The starting design was a 68-residue minibinder with three helices, modelled against a TetR-like C-terminal domain-containing protein from Micromonosporaceae. Every structure and every effect on binding described here was computed rather than measured.

Target sequence: MGKATIYRRWPGKDALLMDALRRLKGVVAQPAGHSVRDDLVLLVGAVGHNVDPRAERIMPCLVPEVNRSPDHFQLYQNMIEPRRKIMREVLRRGVATGELRADLDIEVAMALLTGPMLIQRLMRWHPELDDRLLPENVVDGVLDGLRAR

Starting design: GDDDDDDDDDERIKAKLKIKLDFIGEEKKGQDPEVKEALSLIEKYVKDEPSEDTVSLLSIFLFVYFLF

The predicted pose of the binder on its target:
């Protein structure tokens, strides 16, 4: 099985990596669409879900590589976009139904929802945190600030 | 220089890749055959072109895998 066979199915490194990631993660989970809170808890809870002791040992050396060049950063953005798109749609639905503020900055809201999970997983902000409830606590805290009046 | 071991960069690149390739090797053990094939192709491609670019690509893949 030579490189020509690889390129017939995956015409470049980016395509190969994206296909492998898709196979490992499966289809990006679709929120049920019945509750903004529950949909966000599902999506936020997936951030860092697979972290275990092996991941903790290599995680610090992964982050610098994301920003090594504009091309690498663009690949990273492409890899995370499917999940971001789903979260954006959940937030847009909350605005459209009046559950969330009409002047919501969706990109800022996404950062508020995902940032705590990332700092905990990447930096081990609290090394002994039992983070099983962290997604719910983050979503509830952010939503208290975003509710429509 | 020719005898000053200025090729240490190649050993550094291989060392950076080894940790990540070892992780992928262990991860394959619990996967469906189709996923194992994809991971094996990534390993082969990375081993055939050890470079800083390849370190970055593999690192981005693993970063997204762990976090998203």
């Amino acid at each position: 099985m030579g490189k020509a066979t690889i390129y017939r199915r995956w015409p470049g490194k980016d395509a190969l990596l994206m296909d492998a990631l898709r196979r490992l993660k499966g289809v990006v989970a679709q929120p049920a669409g019945h509750s903004v809170r529950d949909d966000l808890v599902l999506l936020v809870g997936a951030v860092g879900h697979n972290v275990d002791p092996r991941a903790e040992r290599i995680m610090p050396c992964l982050v610098p590589e994301v920003n090594r060049s504009p091309d690498h950063f663009q690949l990273y953005q492409n890899m995370i976009e499917p999940r971001r798109k789903i979260m954006r749609e959940v937030l847009r639905r909350g605005v459209a139904t009046g559950e969330l503020r009409a002047d919501l900055d969706i990109e800022v809201a996404m950062a508020l929802l995902t940032g705590p999970m990332l700092i905990q997983r990447l930096m081990r902000w609290h090394p002994e945190l039992d983070d099983r409830l962290l997604p719910e606590n983050v979503v509830d805290g952010v939503l208290d600030g975003l509710r429509a009046r | 220089g020719d005898d000053d071991d200025d090729d240490d960069d190649d050993e550094r690149i291989k060392a950076k890749l080894k940790i990540k390739l070892d992780f992928i090797g262990e991860e394959k053990k619990g996967q469906d055959p189709e996923v194992k094939e994809a991971l094996s192709l990534i390993e082969k491609y990375v081993k055939d072109e050890p470079s800083e670019d390849t370190v970055s690509l593999l690192s981005i893949f693993l970063f997204v895998y762990f976090l998203f």

The binder's third helix formed the middle of the interface, setting Ile60, Phe61, Phe63, Val64 and Phe66 against a largely hydrophobic target surface that included Leu17, Leu21, Met59, Leu62 and Tyr76. The second helix lay along the target's Lys13 to Leu24, and the first reached its Arg54 and Ile58. Acidic binder residues paired with basic target residues around this core. Each variant was made from, and compared with, the best design so far, called the template.

The first variant combined Glu34Asp and Glu52Gln, and its predicted effect was positive. On the second helix, the shorter Asp34 kept the salt bridge to target Arg23 with less side-chain contact. On the third, neutral Gln52 gave up a salt bridge to target Arg68. Binder Ala38 and Tyr45 gained contacts with target Arg23 and Leu16, so the second helix may have settled more closely, though neither substitution could be credited alone. This variant became the template.

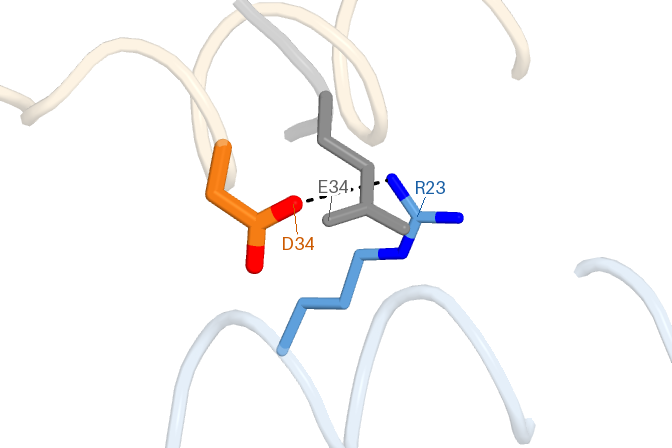
Glu34Asp is shown beside target Arg23, with the old side chain gray, the new one orange and the target's residues blue. Here and below, any dashes link polar atoms that lie close in one sampled model; the text counts only contacts that most of the models share.

Glu49Trp was predicted to weaken binding greatly. In the template, this loop glutamate formed a salt bridge with target Lys3, whereas the variant could not be placed reliably on the target. A bulky, uncharged ring probably suited this basic patch poorly.

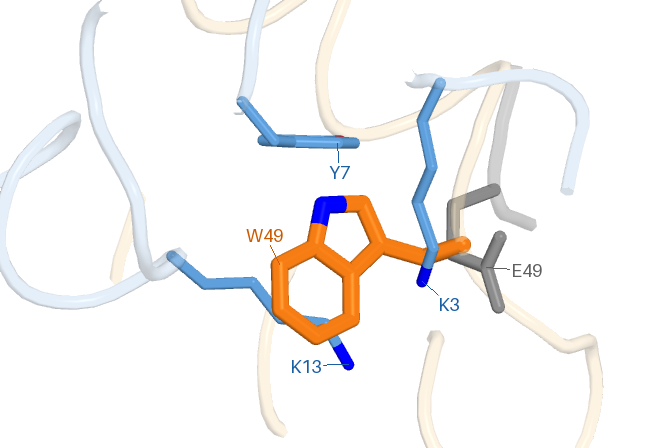
Glu49Trp is overlaid on the template's pose near target Lys3, Tyr7 and Lys13.

For Glu37Pro with Gln52His, the predicted effect was strongly negative. Glu37 had paired with target Arg23, while Gln52 only grazed target Glu65 and Arg68. No dependable binding mode emerged. Proline removes both the charge and a backbone hydrogen-bond donor, so it may have disrupted the second helix.

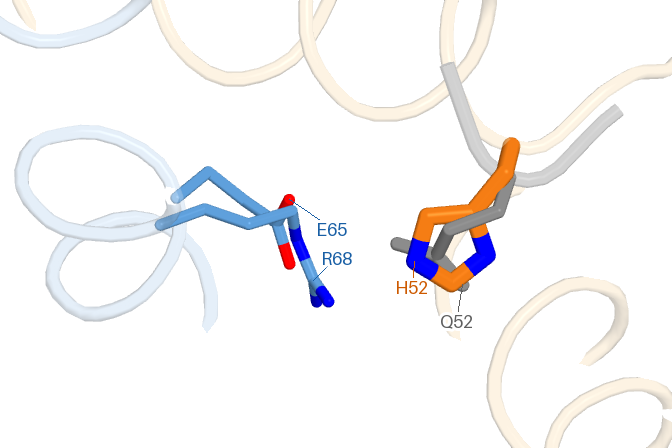
Gln52His is shown with target Glu65 and Arg68.

Ala38Asp and Tyr65Glu together were predicted to weaken binding sharply. Asp38 gained a salt bridge to target Arg23, but Glu65 lost the tyrosine's contact with target Leu24 and its backbone hydrogen bonds to Lys25 and Asn50. The binder shifted, separating its Glu27 from target Arg54 and its Phe61 from target Leu17. The new charge pair apparently could not repay these losses.

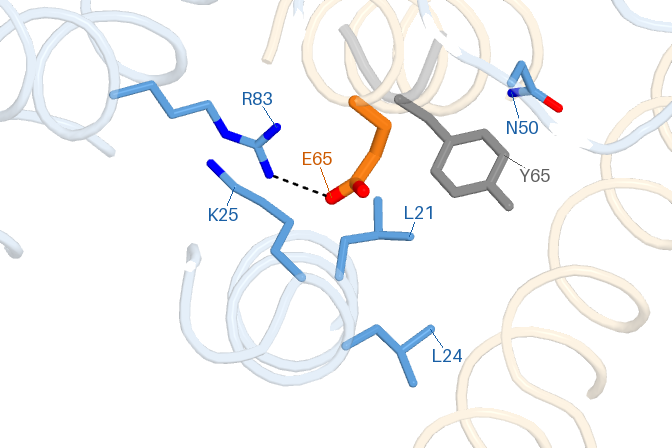
Tyr65Glu is shown with target Leu24, Lys25 and Asn50.

Ser56Val with Phe61Tyr had a large negative predicted effect. Ser56 had hydrogen-bonded to target Glu65, and Phe61 had nestled among target Leu17, Ala20, Leu21 and Leu24. The variant's position was uncertain, perhaps because it removed a hydroxyl from a polar site and added one to a hydrophobic site.

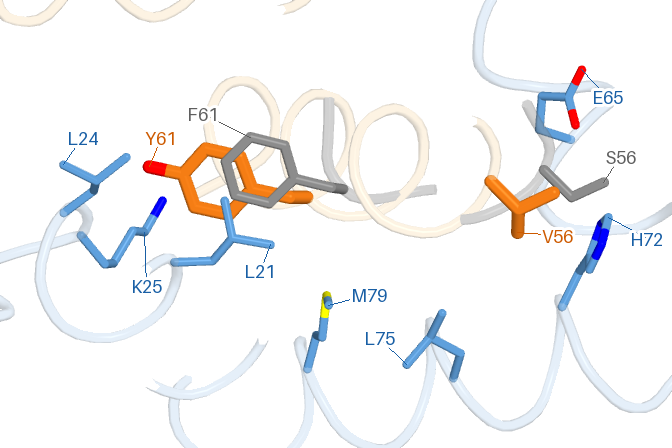
Phe61Tyr and Ser56Val are shown with target Leu21, Leu24, Glu65 and His72.

The pair Leu39Tyr and Ile60Thr was predicted to weaken binding. Leu39 had rested on target Leu24, but the tyrosine found no lasting partner. Thr60 still met target Tyr76 and exchanged His72 for Leu75, while other binder residues lost touch with target Ile58 and Leu62. Poorer hydrophobic packing was a plausible cause.

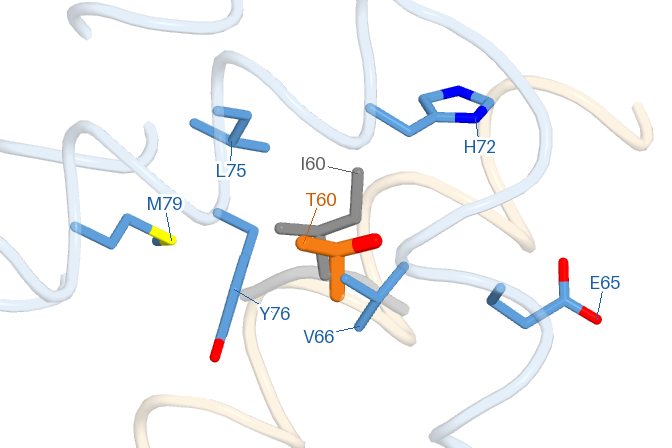
Ile60Thr is shown with target His72, Leu75 and Tyr76.

The predicted effect of Ala38Asp, Ser56Lys and Ile60Lys was strongly negative. Ala38 had faced target Ala20 and Arg23, Ser56 had bonded to target Glu65, and Ile60 had leaned on target His72 and Tyr76. The variant gave no convincing complex, possibly because burying charges at such close contacts is costly.

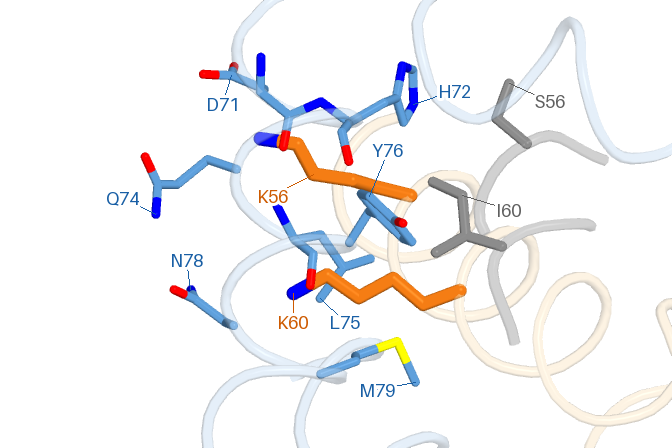
Ile60Lys and Ser56Lys are overlaid on the template's pose near target His72, Leu75 and Tyr76.

Leu41Val with Phe68Tyr left predicted binding essentially unchanged. Val41 touched target Leu16 instead of Trp10, and the terminal Tyr68 kept the contacts with target Ile80 and Arg83 while losing Val47. These seemed to be roughly even trades, and neither substitution was kept.

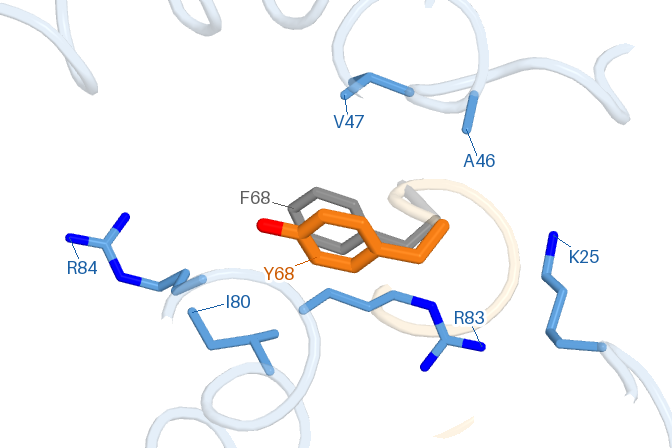
Phe68Tyr is shown with target Lys25, Val47, Ile80 and Arg83.

A variant carrying Glu37Phe, Ile42Tyr and Phe61Glu was predicted to weaken binding severely. It removed the acid paired with target Arg23 and replaced two hydrophobic residues that covered target Leu17 and Ala20. Its placement was unresolved, but a carboxylate among the leucines surrounding binder position 61 was a likely liability.

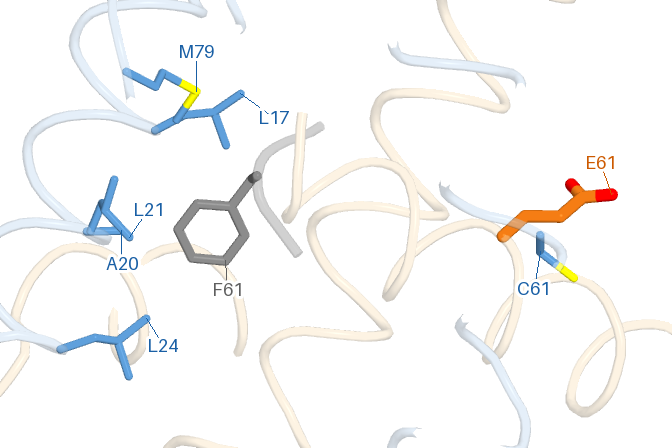
Phe61Glu is overlaid on the template's pose among target Leu17, Ala20, Leu21 and Leu24.

On its own, Phe66Tyr had a neutral predicted effect. The ring stayed against target Ala55 and Met59 and reached Val51, but left Asn50, Ile58 and Leu62. This site near the end of the third helix appeared to tolerate a hydroxyl, and the template stayed as it was.

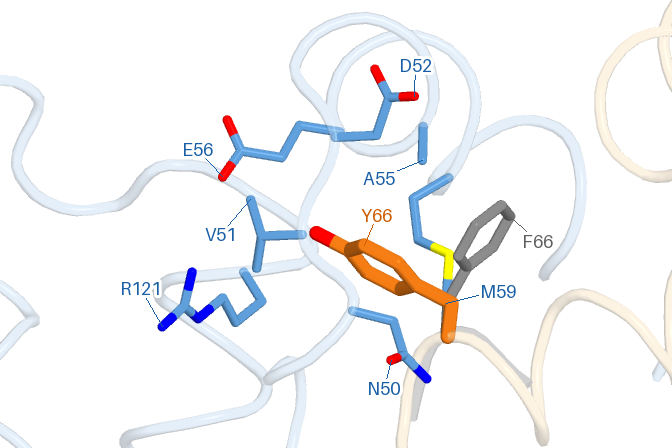
Phe66Tyr is shown with target Asn50, Val51, Ala55 and Met59.

Leu41Ala was predicted to strengthen binding greatly. Leucine had contacted only target Trp10, whereas alanine met Ile6, Trp10 and Leu16. Binder Glu37 also reached target Trp10, and binder Leu57 reached target His72, although some contacts near the binder's C-terminus lapsed. A methyl group probably let the second helix sit closer than leucine or the branched valine tried earlier could. This variant became the template.

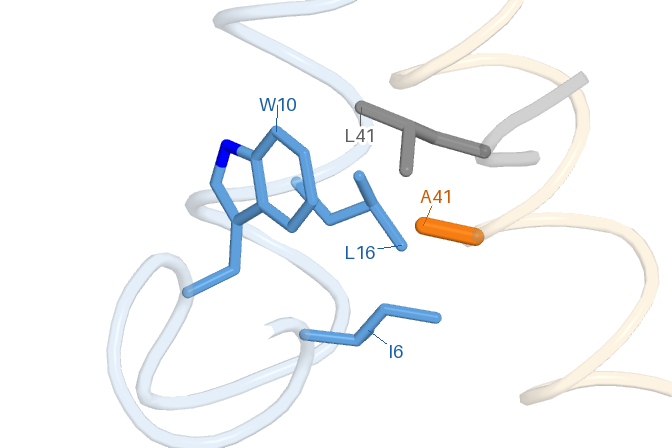
Leu41Ala is shown with target Ile6, Trp10 and Leu16.

Glu27Asp, Glu37Asp and Leu62Arg had a strongly negative predicted effect. Glu27 had paired with target Arg54, Glu37 with target Arg9 and Arg23, and the binder's Leu62 had touched the target's Leu62. No trustworthy arrangement was found. The shorter acids may have fallen short of their partners, and arginine brought charge to a hydrophobic contact.

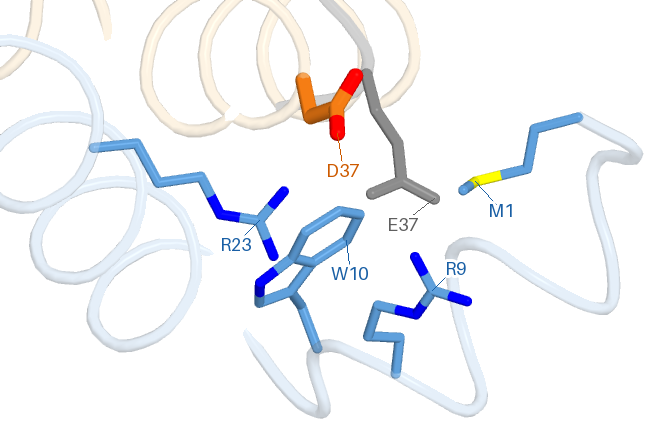
Glu37Asp is overlaid on the template's pose near target Met1, Arg9, Trp10 and Arg23.

Combining Phe23Pro, Gln31His and Phe61Leu was predicted to weaken binding greatly. Phe23 had lain against target Arg54 and Ile58, Gln31 against target Leu24, and Phe61 among the target's leucines and Met79. The variant had no well-defined position. Proline could have distorted the first helix, and leucine may have underfilled the space left by Phe61.

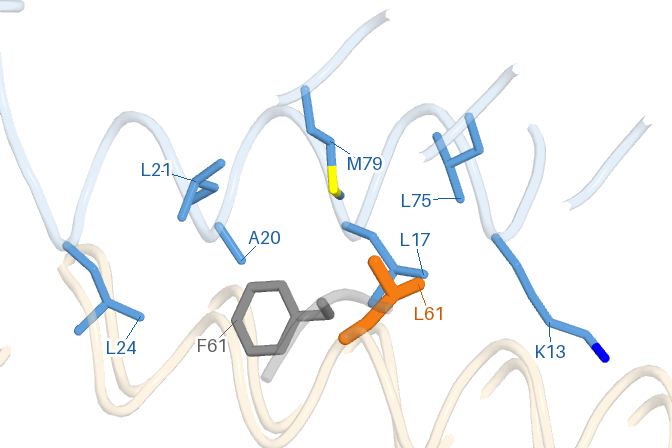
Phe61Leu is overlaid on the template's pose among target Leu17, Leu21, Leu24 and Met79.

With Phe23Gly, Glu26Gln and Leu67Phe, the predicted effect was large and negative. Gly23 lost the ring's contacts with target Arg54 and Ile58, and Gln26 lost an already marginal one with Arg54. Phe67 kept its backbone hydrogen bond to target Gly48 and added contacts with Met59 and Leu122, but binder Phe63 and Phe68 lost target Met59 and Arg83. The larger ring may have displaced its neighbours while glycine loosened the first helix.

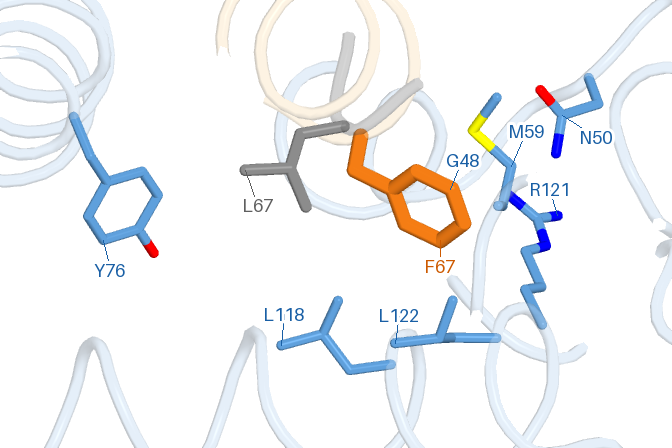
Leu67Phe is shown with target Gly48, Met59, Leu118 and Leu122.

Glu27Asp with Thr54Val was predicted to weaken binding. Asp27 no longer sat near the like-charged target Asp52, but it also lost the salt bridge to Arg54. Val54 made a new contact with target Lys13, which apparently did not offset the acid's shorter reach.

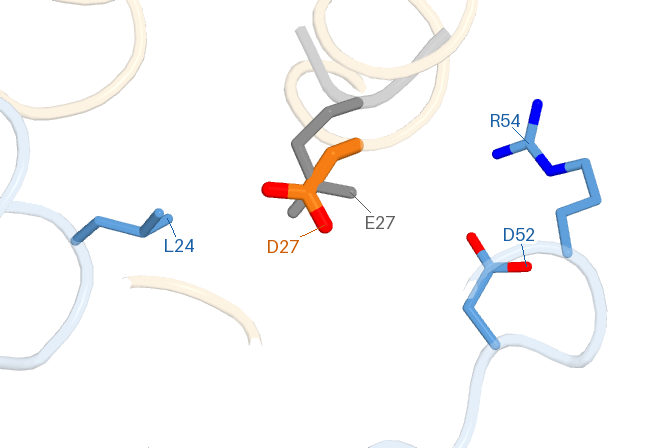
Glu27Asp is shown with target Leu24, Asp52 and Arg54.

The predicted effect of Ile42Val, Tyr65Val and Phe66Tyr was positive. Val42 still covered target Leu16 and Leu17, and Val65 retained target Leu24 and the backbone hydrogen bond to Lys25. Tyr66 gained a backbone hydrogen bond to target Asn50 while staying on Ala55, Ile58 and Met59. Several hydrophobic contacts disappeared, so the contacts did not fully explain the gain. Since Phe66Tyr had been neutral on an earlier template, the valines or the combination may have mattered. All three substitutions entered the template.

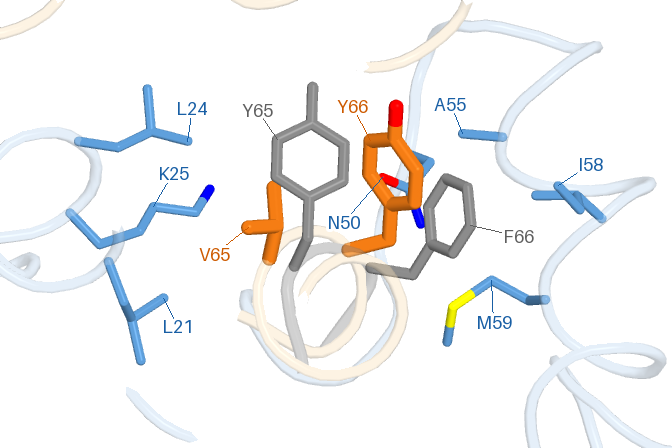
Phe66Tyr and Tyr65Val are shown with target Leu24, Lys25, Asn50, Ala55, Ile58 and Met59.

Phe23Ala, Tyr45Met and Leu57Lys together were predicted to weaken binding sharply. Ala23 no longer covered target Arg54 and Ile58. Met45 kept target Lys13 and added Leu16 and Leu17, while Lys57 traded contact with target Lys13 for a salt bridge to Asp14. The loss of two rings and a leucine seemed to outweigh these additions.

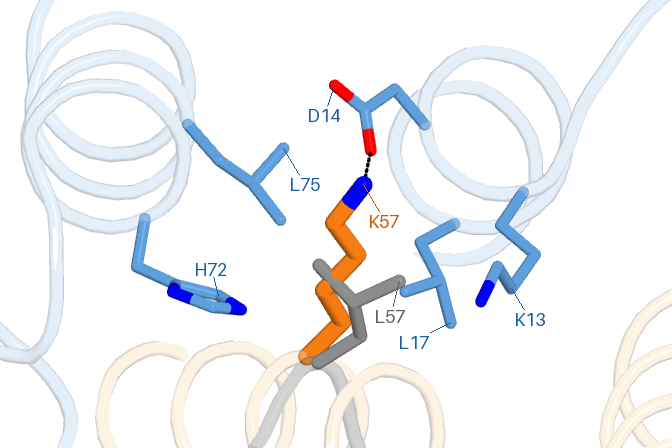
Leu57Lys is shown with target Lys13, Asp14, His72 and Leu75.

Tyr45Met and Leu57Lys, with Phe23 left in place, had a strongly negative predicted effect, so this pair was damaging even without Phe23Ala. Both new side chains made the same contacts as in the preceding variant, and binder Glu37 lost its salt bridge to target Arg23. Partly burying a lysine near target Lys13 may have cost more than pairing with Asp14 returned, although the methionine could also have been responsible.

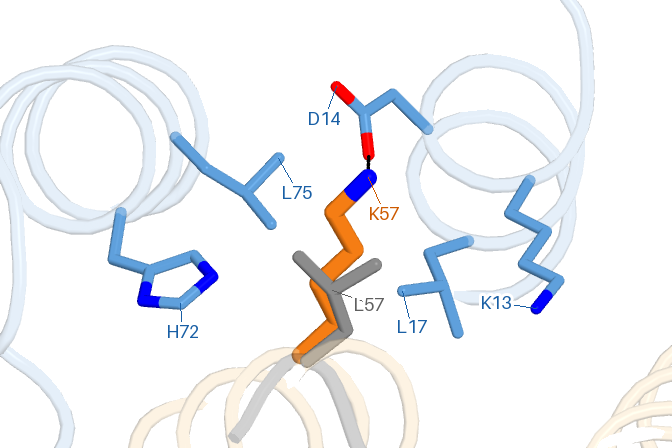
Leu57Lys is shown among target Lys13, Asp14, Leu17, His72 and Leu75.

The best design overall carried Glu34Asp, Leu41Ala, Ile42Val, Glu52Gln, Tyr65Val and Phe66Tyr. Together these were predicted to strengthen binding greatly over the starting design, and the interface was modelled with confidence.

Final design: GDDDDDDDDDERIKAKLKIKLDFIGEEKKGQDPDVKEALSAVEKYVKDEPSQDTVSLLSIFLFVVYLF

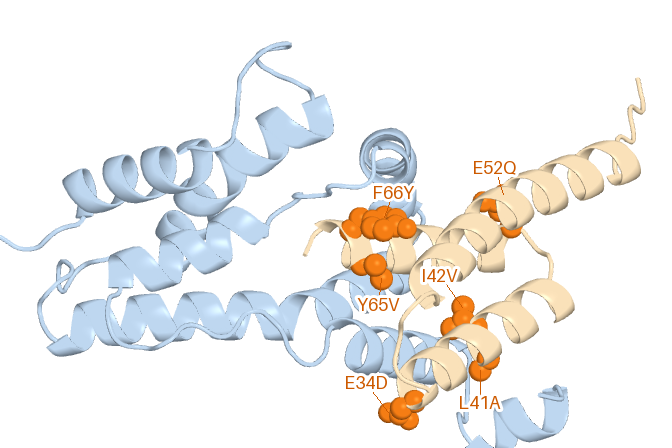
The final complex is shown with the target pale blue, the binder pale orange and the side chains that differ from the start as orange spheres.

Against this target, the predictions favored a hydrophobic third helix, with Phe61 on the target's Leu17 and Leu21, and Ile60, Phe63 and Val64 around its Tyr76, though the last two binder positions were never varied. That helix did best with serine at 56 to bond to target Glu65, leucine at 57, valine at 65 and an aromatic ring at 66, and it ended in backbone hydrogen bonds to target Lys25, Gly48 and Asn50. On the second helix, the predictions favored small nonpolar side chains at 38, 41 and 42, with alanine at 41 the one gain traced to a single substitution. At the edges, they favored keeping Phe23 against target Arg54 and Ile58, an acid at 34, and glutamates at 27, 37 and 49. The changes to avoid, judged mostly from combined substitutions, were proline or glycine within the helices, shorter acids at 27 and 37, and new charges at packed positions such as 38, 57, 60, 61, 62 and 65, even where a salt bridge could form.